The binding site on this target, a DUF3108 domain-containing protein from Streptosporangiaceae, poses a problem of mixed chemistry. Acidic and basic side chains lie close together among hydrophobic ones, so a charge that complements one residue risks repelling its neighbor. The binder is a nanobody (VHH) of 122 residues. All structures and outcomes described here are computed, and none has been confirmed by experiment.

Target sequence: MSSRYRHGVIHYMGDGVGVRGREEWTLTAAEDGTRTLRAHCRMFDTDIERDVVHTASAGFRPLRSFVSHRVGGAFLGEGWFVFGEDTLESELLLRDEGRVSQRVPLAGPPPFFVPHAVCCDAWIVPAYDLAAGGPQPLTGGFRSSPRPNGATGPYADELGDLTATLVGEETITVPAGTFPTRHFLLTSDGGAEEHLWTSTDGDWLLIRLRSDRLSSSYELVELRDGG

Starting nanobody sequence: QVQLQESGGGLVQPGGSLRLSCSASGSDLIFYIMGWYRQALGKQRELVANISIIGKPYYIDSVKGRFTISRDNAKNMVYLQMNSLKPEDTAVYFCNAVEYDEEDEEGFTRYWGQGTQVTVSS

Residues are numbered sequentially along each chain, not by an antibody convention. In the starting model, the nanobody's framework rests against target Gly16, Val17 and Phe44. Its CDR1 and CDR2 loops face the target stretch from Arg42 to Glu49, and CDR3 reaches target Asp45, Thr46, Val71 and Asn149. Each variant is compared with the parent sequence, the best design up to that point. All replacements are in the nanobody.

The Tyr100Arg/Glu105Leu substitution in CDR3 reduces predicted affinity for the target. In the parent, Tyr100 lies against target Val71 and hydrogen-bonds to the Gly72 backbone, while Glu105 only grazes target Arg147, Pro148 and Arg213. The variant cannot be docked reliably, so its contacts are unknown. Adding a positive charge and removing a negative one near target arginines may be unfavorable, and both replacements are dropped.

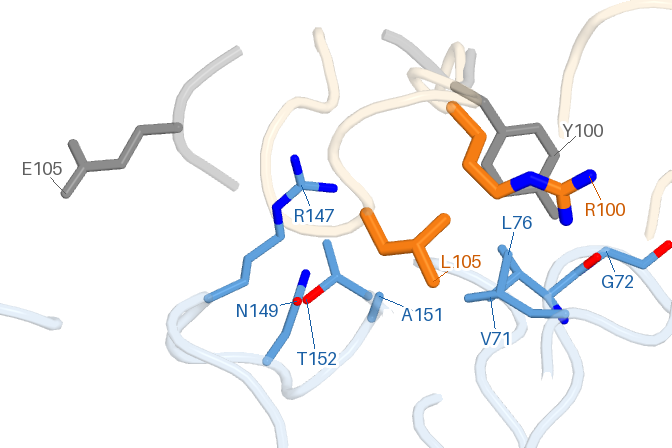
Tyr100Arg/Glu105Leu is laid onto the parent pose near target Val71, Gly72 and Arg147, with old side chains in gray, new ones in orange and target residues in blue. These views use one predicted model apiece and draw its polar contacts as dashes; the description keeps to bonds found in a majority of the models.

What Ser52Thr/Ile54Thr/Lys56Arg does to predicted binding is strengthen it. In CDR2, Thr52 sits against target Asp47, which serine only brushed, and Thr54 makes no consistent contact. Arg56, like the lysine before it, forms a salt bridge with target Glu49 despite the nearby positive charge of Arg42. Framework Arg45 also gains a hydrogen bond to the target Gly16 backbone. The three contributions cannot be separated, and all three replacements enter the parent sequence.

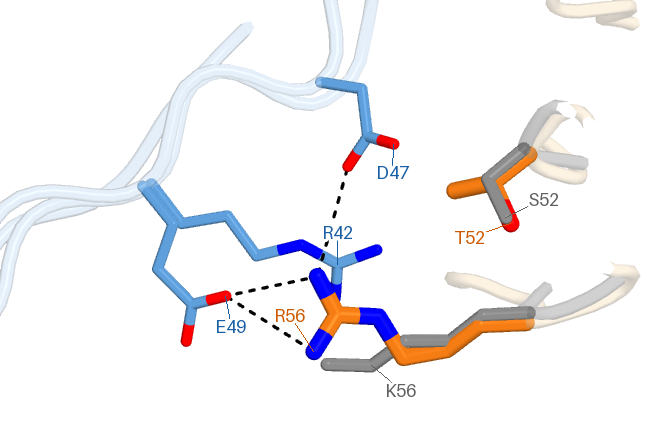
Ser52Thr and Lys56Arg are shown with target Arg42, Asp47 and Glu49.

The Glu106Lys change in CDR3 seems to hurt modelled binding severely. Glu106 hydrogen-bonds to target Asn149 through its backbone, and the variant has no dependable binding geometry. Lysine has the same backbone, so that contact does not explain the loss. The parent is retained.

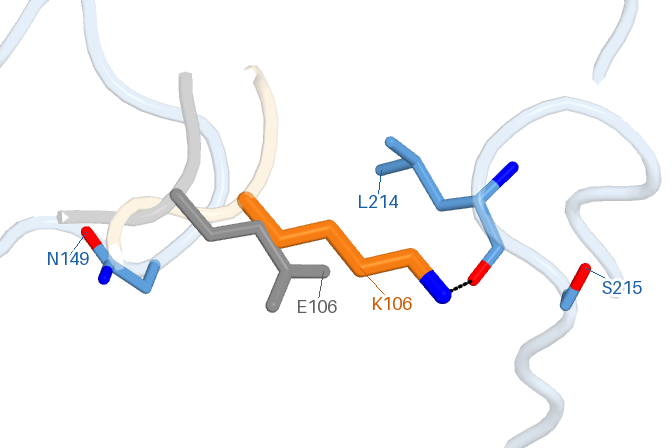
Glu106Lys is shown with target Asn149, Leu214 and Ser215.

The Asp28Ser/Thr52Lys/Glu106Lys substitution sharply reduces predicted affinity. Asp28 in CDR1 has no regular target partner, Thr52 contacts target Asp47, and the model cannot place the variant with any certainty. Lysine at 52 might in principle pair with Asp47, but neither added replacement offsets Glu106Lys, which is already damaging in this parent.

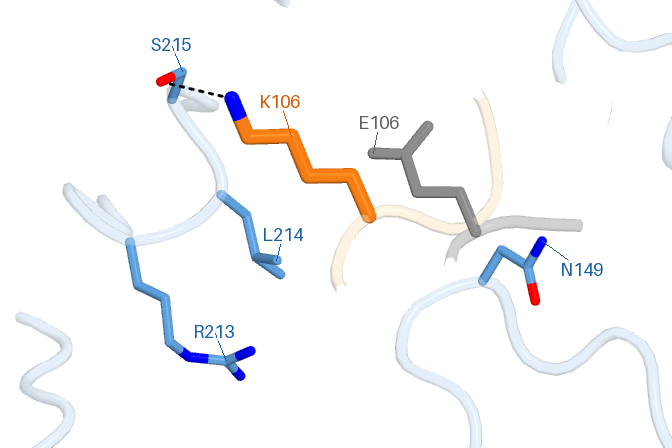
Glu106Lys is shown with target Asn149, Arg213, Leu214 and Ser215.

What Glu105Tyr does to computed binding is weaken it greatly. In the current parent, this CDR3 glutamate forms a salt bridge with target Arg213. Tyrosine is bulkier and has no charge to offer, and the variant yields no reliable complex. Because the replacement is made alone, it suggests that the ion pair helps anchor the loop.

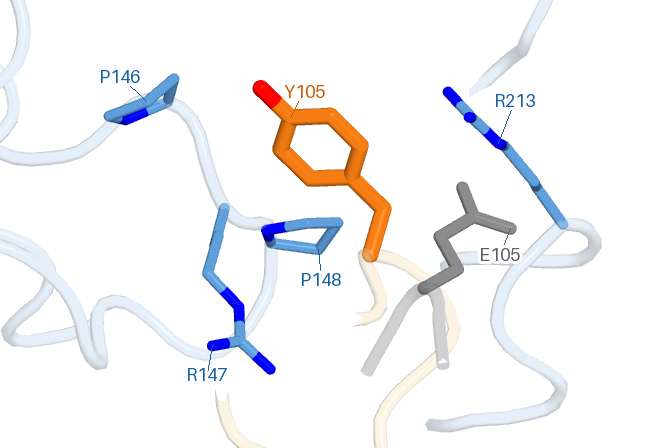
Glu105Tyr is shown with target Arg147, Pro148 and Arg213.

The Pro57Leu/Tyr58Arg change in CDR2 seems to hurt, according to the prediction. Pro57 has no lasting target contact, whereas Tyr58 rests on target Phe44. The variant's placement is uncertain. Arginine gives up an aromatic pairing and brings positive charge toward target Arg42, although losing proline could also loosen the loop.

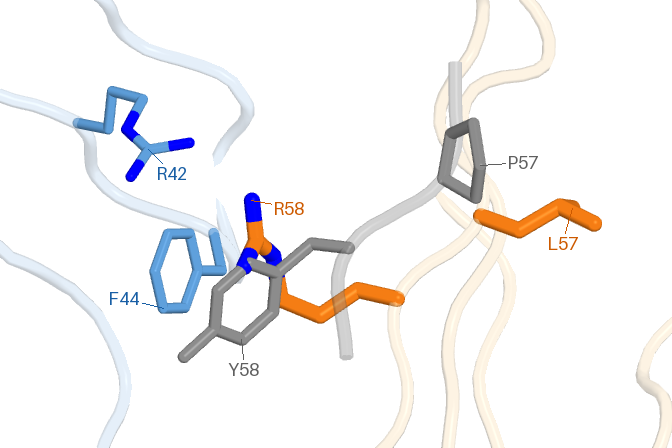
Pro57Leu/Tyr58Arg is shown with target Arg42 and Phe44.

The Thr52Val/Arg56Gly substitution, also in CDR2, lowers predicted affinity. Valine keeps the shape of threonine but removes the hydroxyl beside target Asp47, and glycine has no side chain to bridge to target Glu49. With no trustworthy model of the variant, the loss of polar partners for these two acids remains only a plausible cause.

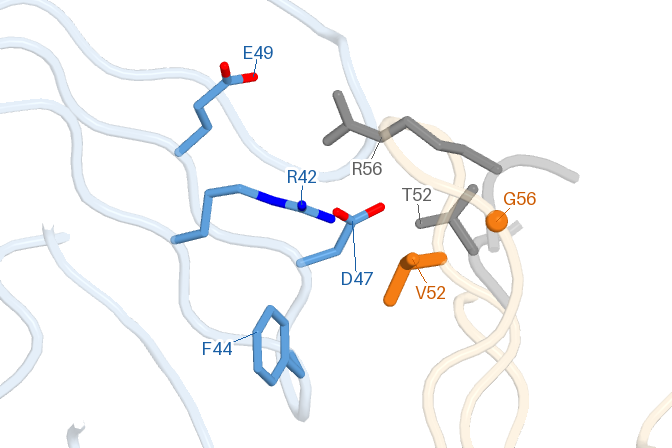
Thr52Val/Arg56Gly is shown with target Arg42, Phe44, Asp47 and Glu49.

What Asn50Tyr/Glu102Val does to modelled binding is weaken it markedly. Asn50 in CDR2 hydrogen-bonds to the backbone of target Phe44, while Glu102 in CDR3 only skims target Arg147. No well-defined complex emerges. A large ring probably cannot reproduce the short amide's hydrogen bond, but the lost glutamate may also matter.

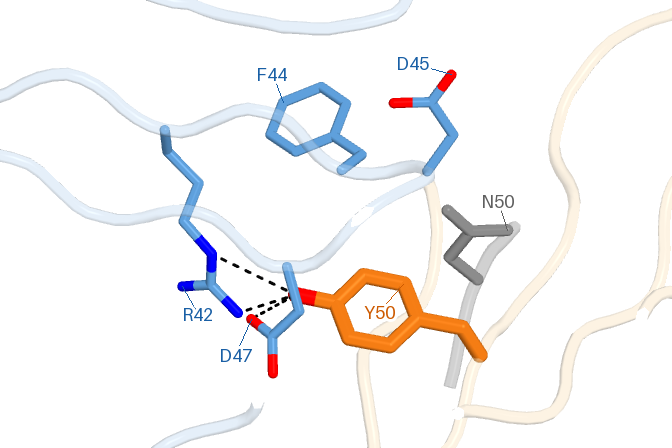
Asn50Tyr is shown with target Arg42, Phe44, Asp45 and Asp47.

The Ile33Asn/Glu106Lys change seems to help predicted binding. In CDR1, Ile33 presents a nonpolar surface to target Asp45, Thr46 and Asp47, whereas Asn33 hydrogen-bonds to the Asp45 backbone. Lys106 trades the backbone bond to target Asn149 for contact with Leu214. Nanobody Val98, Phe108 and Arg110 gain contacts with target Asp45, Arg20 and Val17, respectively, while Phe108 leaves target Ile48 and Arg45 loses its backbone bond to Val17.

Glu106Lys alone is strongly unfavorable in this same parent, so Asn33 makes the difference, perhaps because an amide suits the polar loop better. Whether Lys106 adds anything beside it is unknown. Both are carried forward.

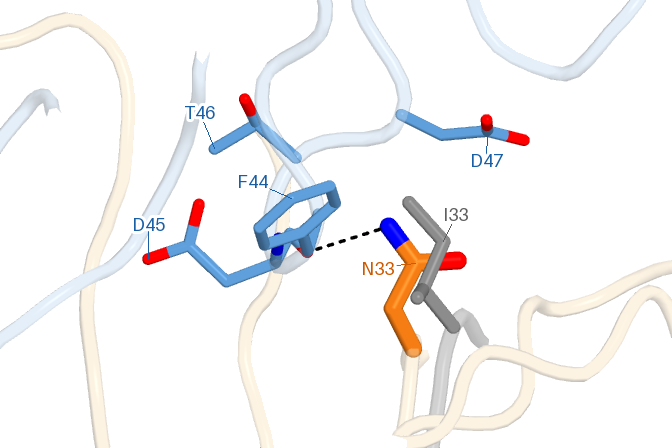
Ile33Asn is shown with target Phe44, Asp45, Thr46 and Asp47.

The Tyr100Glu/Gly107Phe substitution in CDR3 reduces expected affinity. Both positions are peripheral in this parent and remain so, with Glu100 grazing target Val71 and Asn149 and Phe107 grazing Leu214. Nanobody Val98 loses its contact with target Asp45. The new charge and bulk find no firm partner, and replacing a flexible glycine may strain the loop.

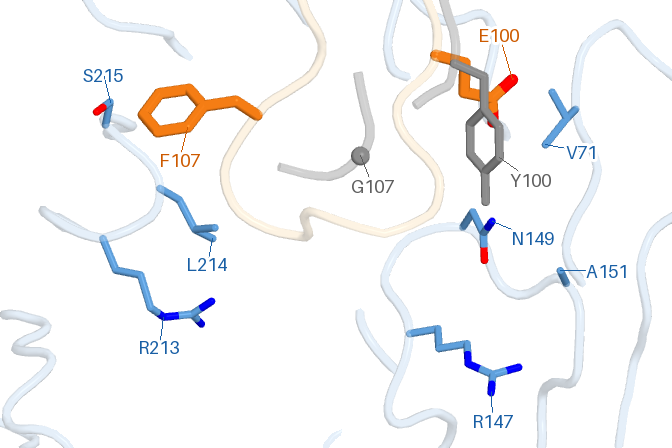
Tyr100Glu/Gly107Phe is shown with target Val71, Asn149 and Leu214.

What Tyr100Arg/Phe108Asp does to predicted binding is weaken it. Arg100 finds no stable partner. Phe108 lies against target Arg20 and Thr46; aspartate keeps the Thr46 contact and bridges to Arg20, but also approaches the like charge of Asp45. Although nanobody Asp101 gains a hydrogen bond to target Asn149, the Glu105 bridge to Arg213 and the Lys106 contact with Leu214 both disappear. The new ion pair apparently does not repay these costs.

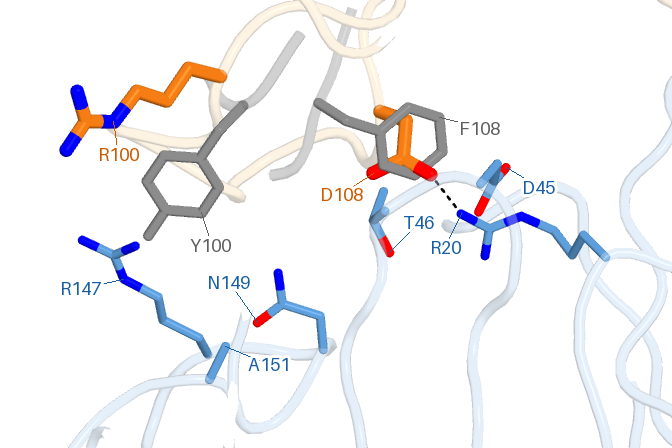
Tyr100Arg/Phe108Asp is shown with target Arg20, Asp45, Thr46 and Asn149.

The Tyr58Arg/Glu105Ile/Arg110Thr change seems to hurt badly in the computed comparison. It removes the CDR2 ring that meets target Phe44 and the two CDR3 charges that bridge to target Arg213 and Asp45. The variant has no convincing bound arrangement. The result agrees with earlier losses involving positions 58 and 105, but says little about Arg110 alone.

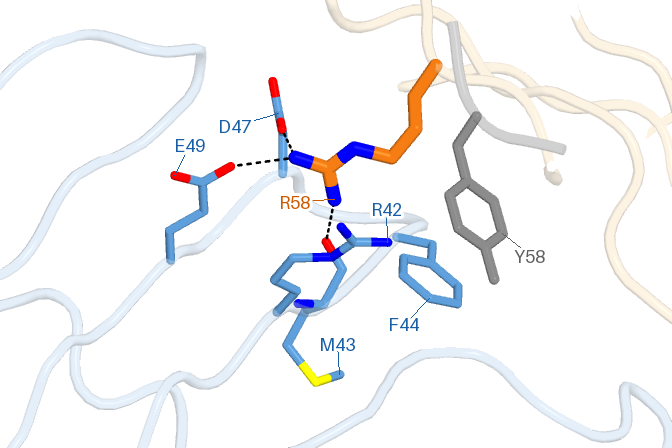
Tyr58Arg is shown with target Arg42, Phe44 and Glu49.

The Thr52Ser substitution in CDR2 enhances predicted affinity. Serine keeps the contact with target Asp47 and adds a hydrogen bond to it, while nanobody Asn33 gains one to the target Thr46 backbone. Removing the methyl group may let the hydroxyl orient more favorably in the present interface. This return to the starting residue is kept, and it suggests that Thr52 may not be the source of the earlier CDR2 gain.

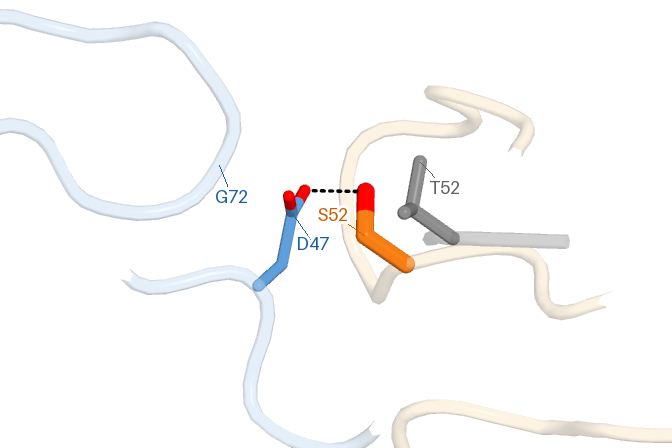
Thr52Ser is shown with target Asp47 and Gly72.

What Val98Ile/Tyr100Met does to modelled binding is strengthen it. In CDR3, Ile98 settles against target Asp45 and Thr46, which valine scarcely reaches in this parent. Met100 contacts Thr46, whereas tyrosine has by now no persistent partner. Nanobody Asn50 and Thr54 also close in on target Asp45 and Gly72, respectively. An extra carbon and a flexible nonpolar chain plausibly fill space around the loop, and the pair enters the parent sequence together.

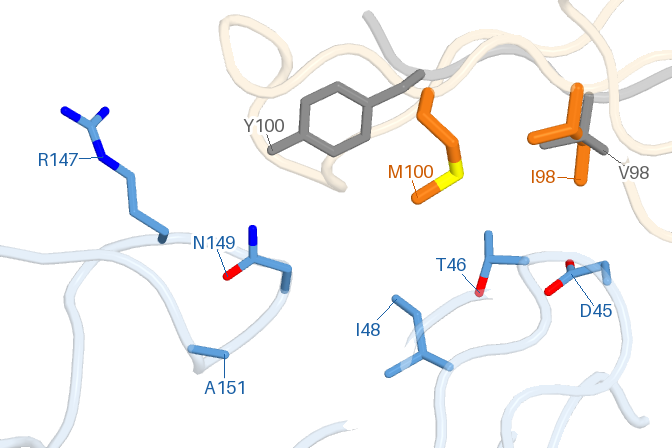
Val98Ile/Tyr100Met is shown with target Asp45, Thr46 and Ile48.

The Arg56Thr/Pro57Tyr/Tyr58Leu change in CDR2 seems to hurt predicted binding substantially. Arg56 now bridges to target Asp47 and Glu49 and lies along Gly72 and Gly73, whereas threonine offers only a hydrogen bond to Asp47. Tyr57, like proline, hardly meets target Arg42, and Leu58 still contacts Phe44. Nanobody Asn50 loses its close fit against target Phe44 and Asp45. New backbone hydrogen bonds from CDR3 to target Arg147 and Asn149 do not compensate. The lost reach and charge of arginine are a likely, though unisolated, cause.

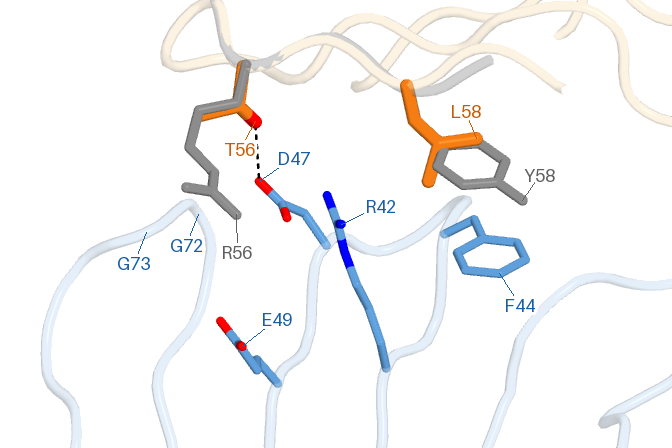
Arg56Thr and Tyr58Leu are shown with target Arg42, Phe44, Asp47 and Glu49.

The Asn50Val/Thr54Val/Arg110Ser substitution greatly reduces predicted affinity. The two CDR2 valines cannot make the side-chain hydrogen bonds that the parent forms with the backbones of target Phe44 and Gly72, although Val50 still touches Asp45. In CDR3, Ser110 loses arginine's salt bridge to target Asp45 and its contact with Val17. Any of these losses could contribute, and the parent is retained.

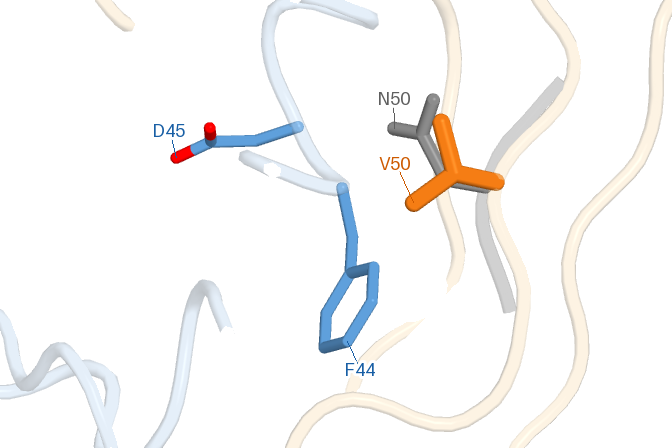
Asn50Val is shown with target Phe44 and Asp45.

The best design overall is the Val98Ile/Tyr100Met variant, which differs from the starting nanobody by Ile33Asn/Ile54Thr/Lys56Arg/Val98Ile/Tyr100Met/Glu106Lys. Its predicted binding is far better than that of the start, and its interface is modelled with confidence.

Final nanobody sequence: QVQLQESGGGLVQPGGSLRLSCSASGSDLIFYNMGWYRQALGKQRELVANISITGRPYYIDSVKGRFTISRDNAKNMVYLQMNSLKPEDTAVYFCNAIEMDEEDEKGFTRYWGQGTQVTVSS

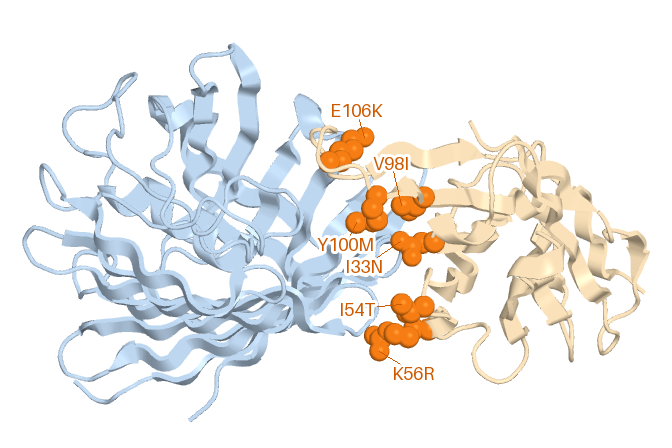
The final complex is shown with the target in pale blue, the nanobody in pale orange and side chains that differ from the start as orange spheres.

The predictions favor a binder that surrounds the target segment from Phe44 to Asp47 with small polar side chains and closely fitted nonpolar ones. Nanobody Asn33 lies beside target Thr46, while Asn50, Ser52 and Thr54 hydrogen-bond to the Phe44 backbone, Asp47 and the Gly72 backbone, respectively. Ile98, Met100 and Phe108 cover target Thr46, framework Leu47 joins Tyr58 against Phe44, and framework Tyr37 and Trp112 meet Val17. Charges are favored where they have a partner: Arg56 with target Asp47 and Glu49, Glu105 with Arg213, and Arg110 with Asp45.

The single replacements give the clearest evidence, supporting glutamate at 105 and serine over threonine at 52. Lysine at 106 is favorable only in designs that also carry Asn33. The remaining cautions come from combined replacements and are less certain: the predictions disfavor charge at 100 or 108, bulky or nonpolar residues at 50, short side chains at 56 or 110, and loss of the aromatic ring at 58.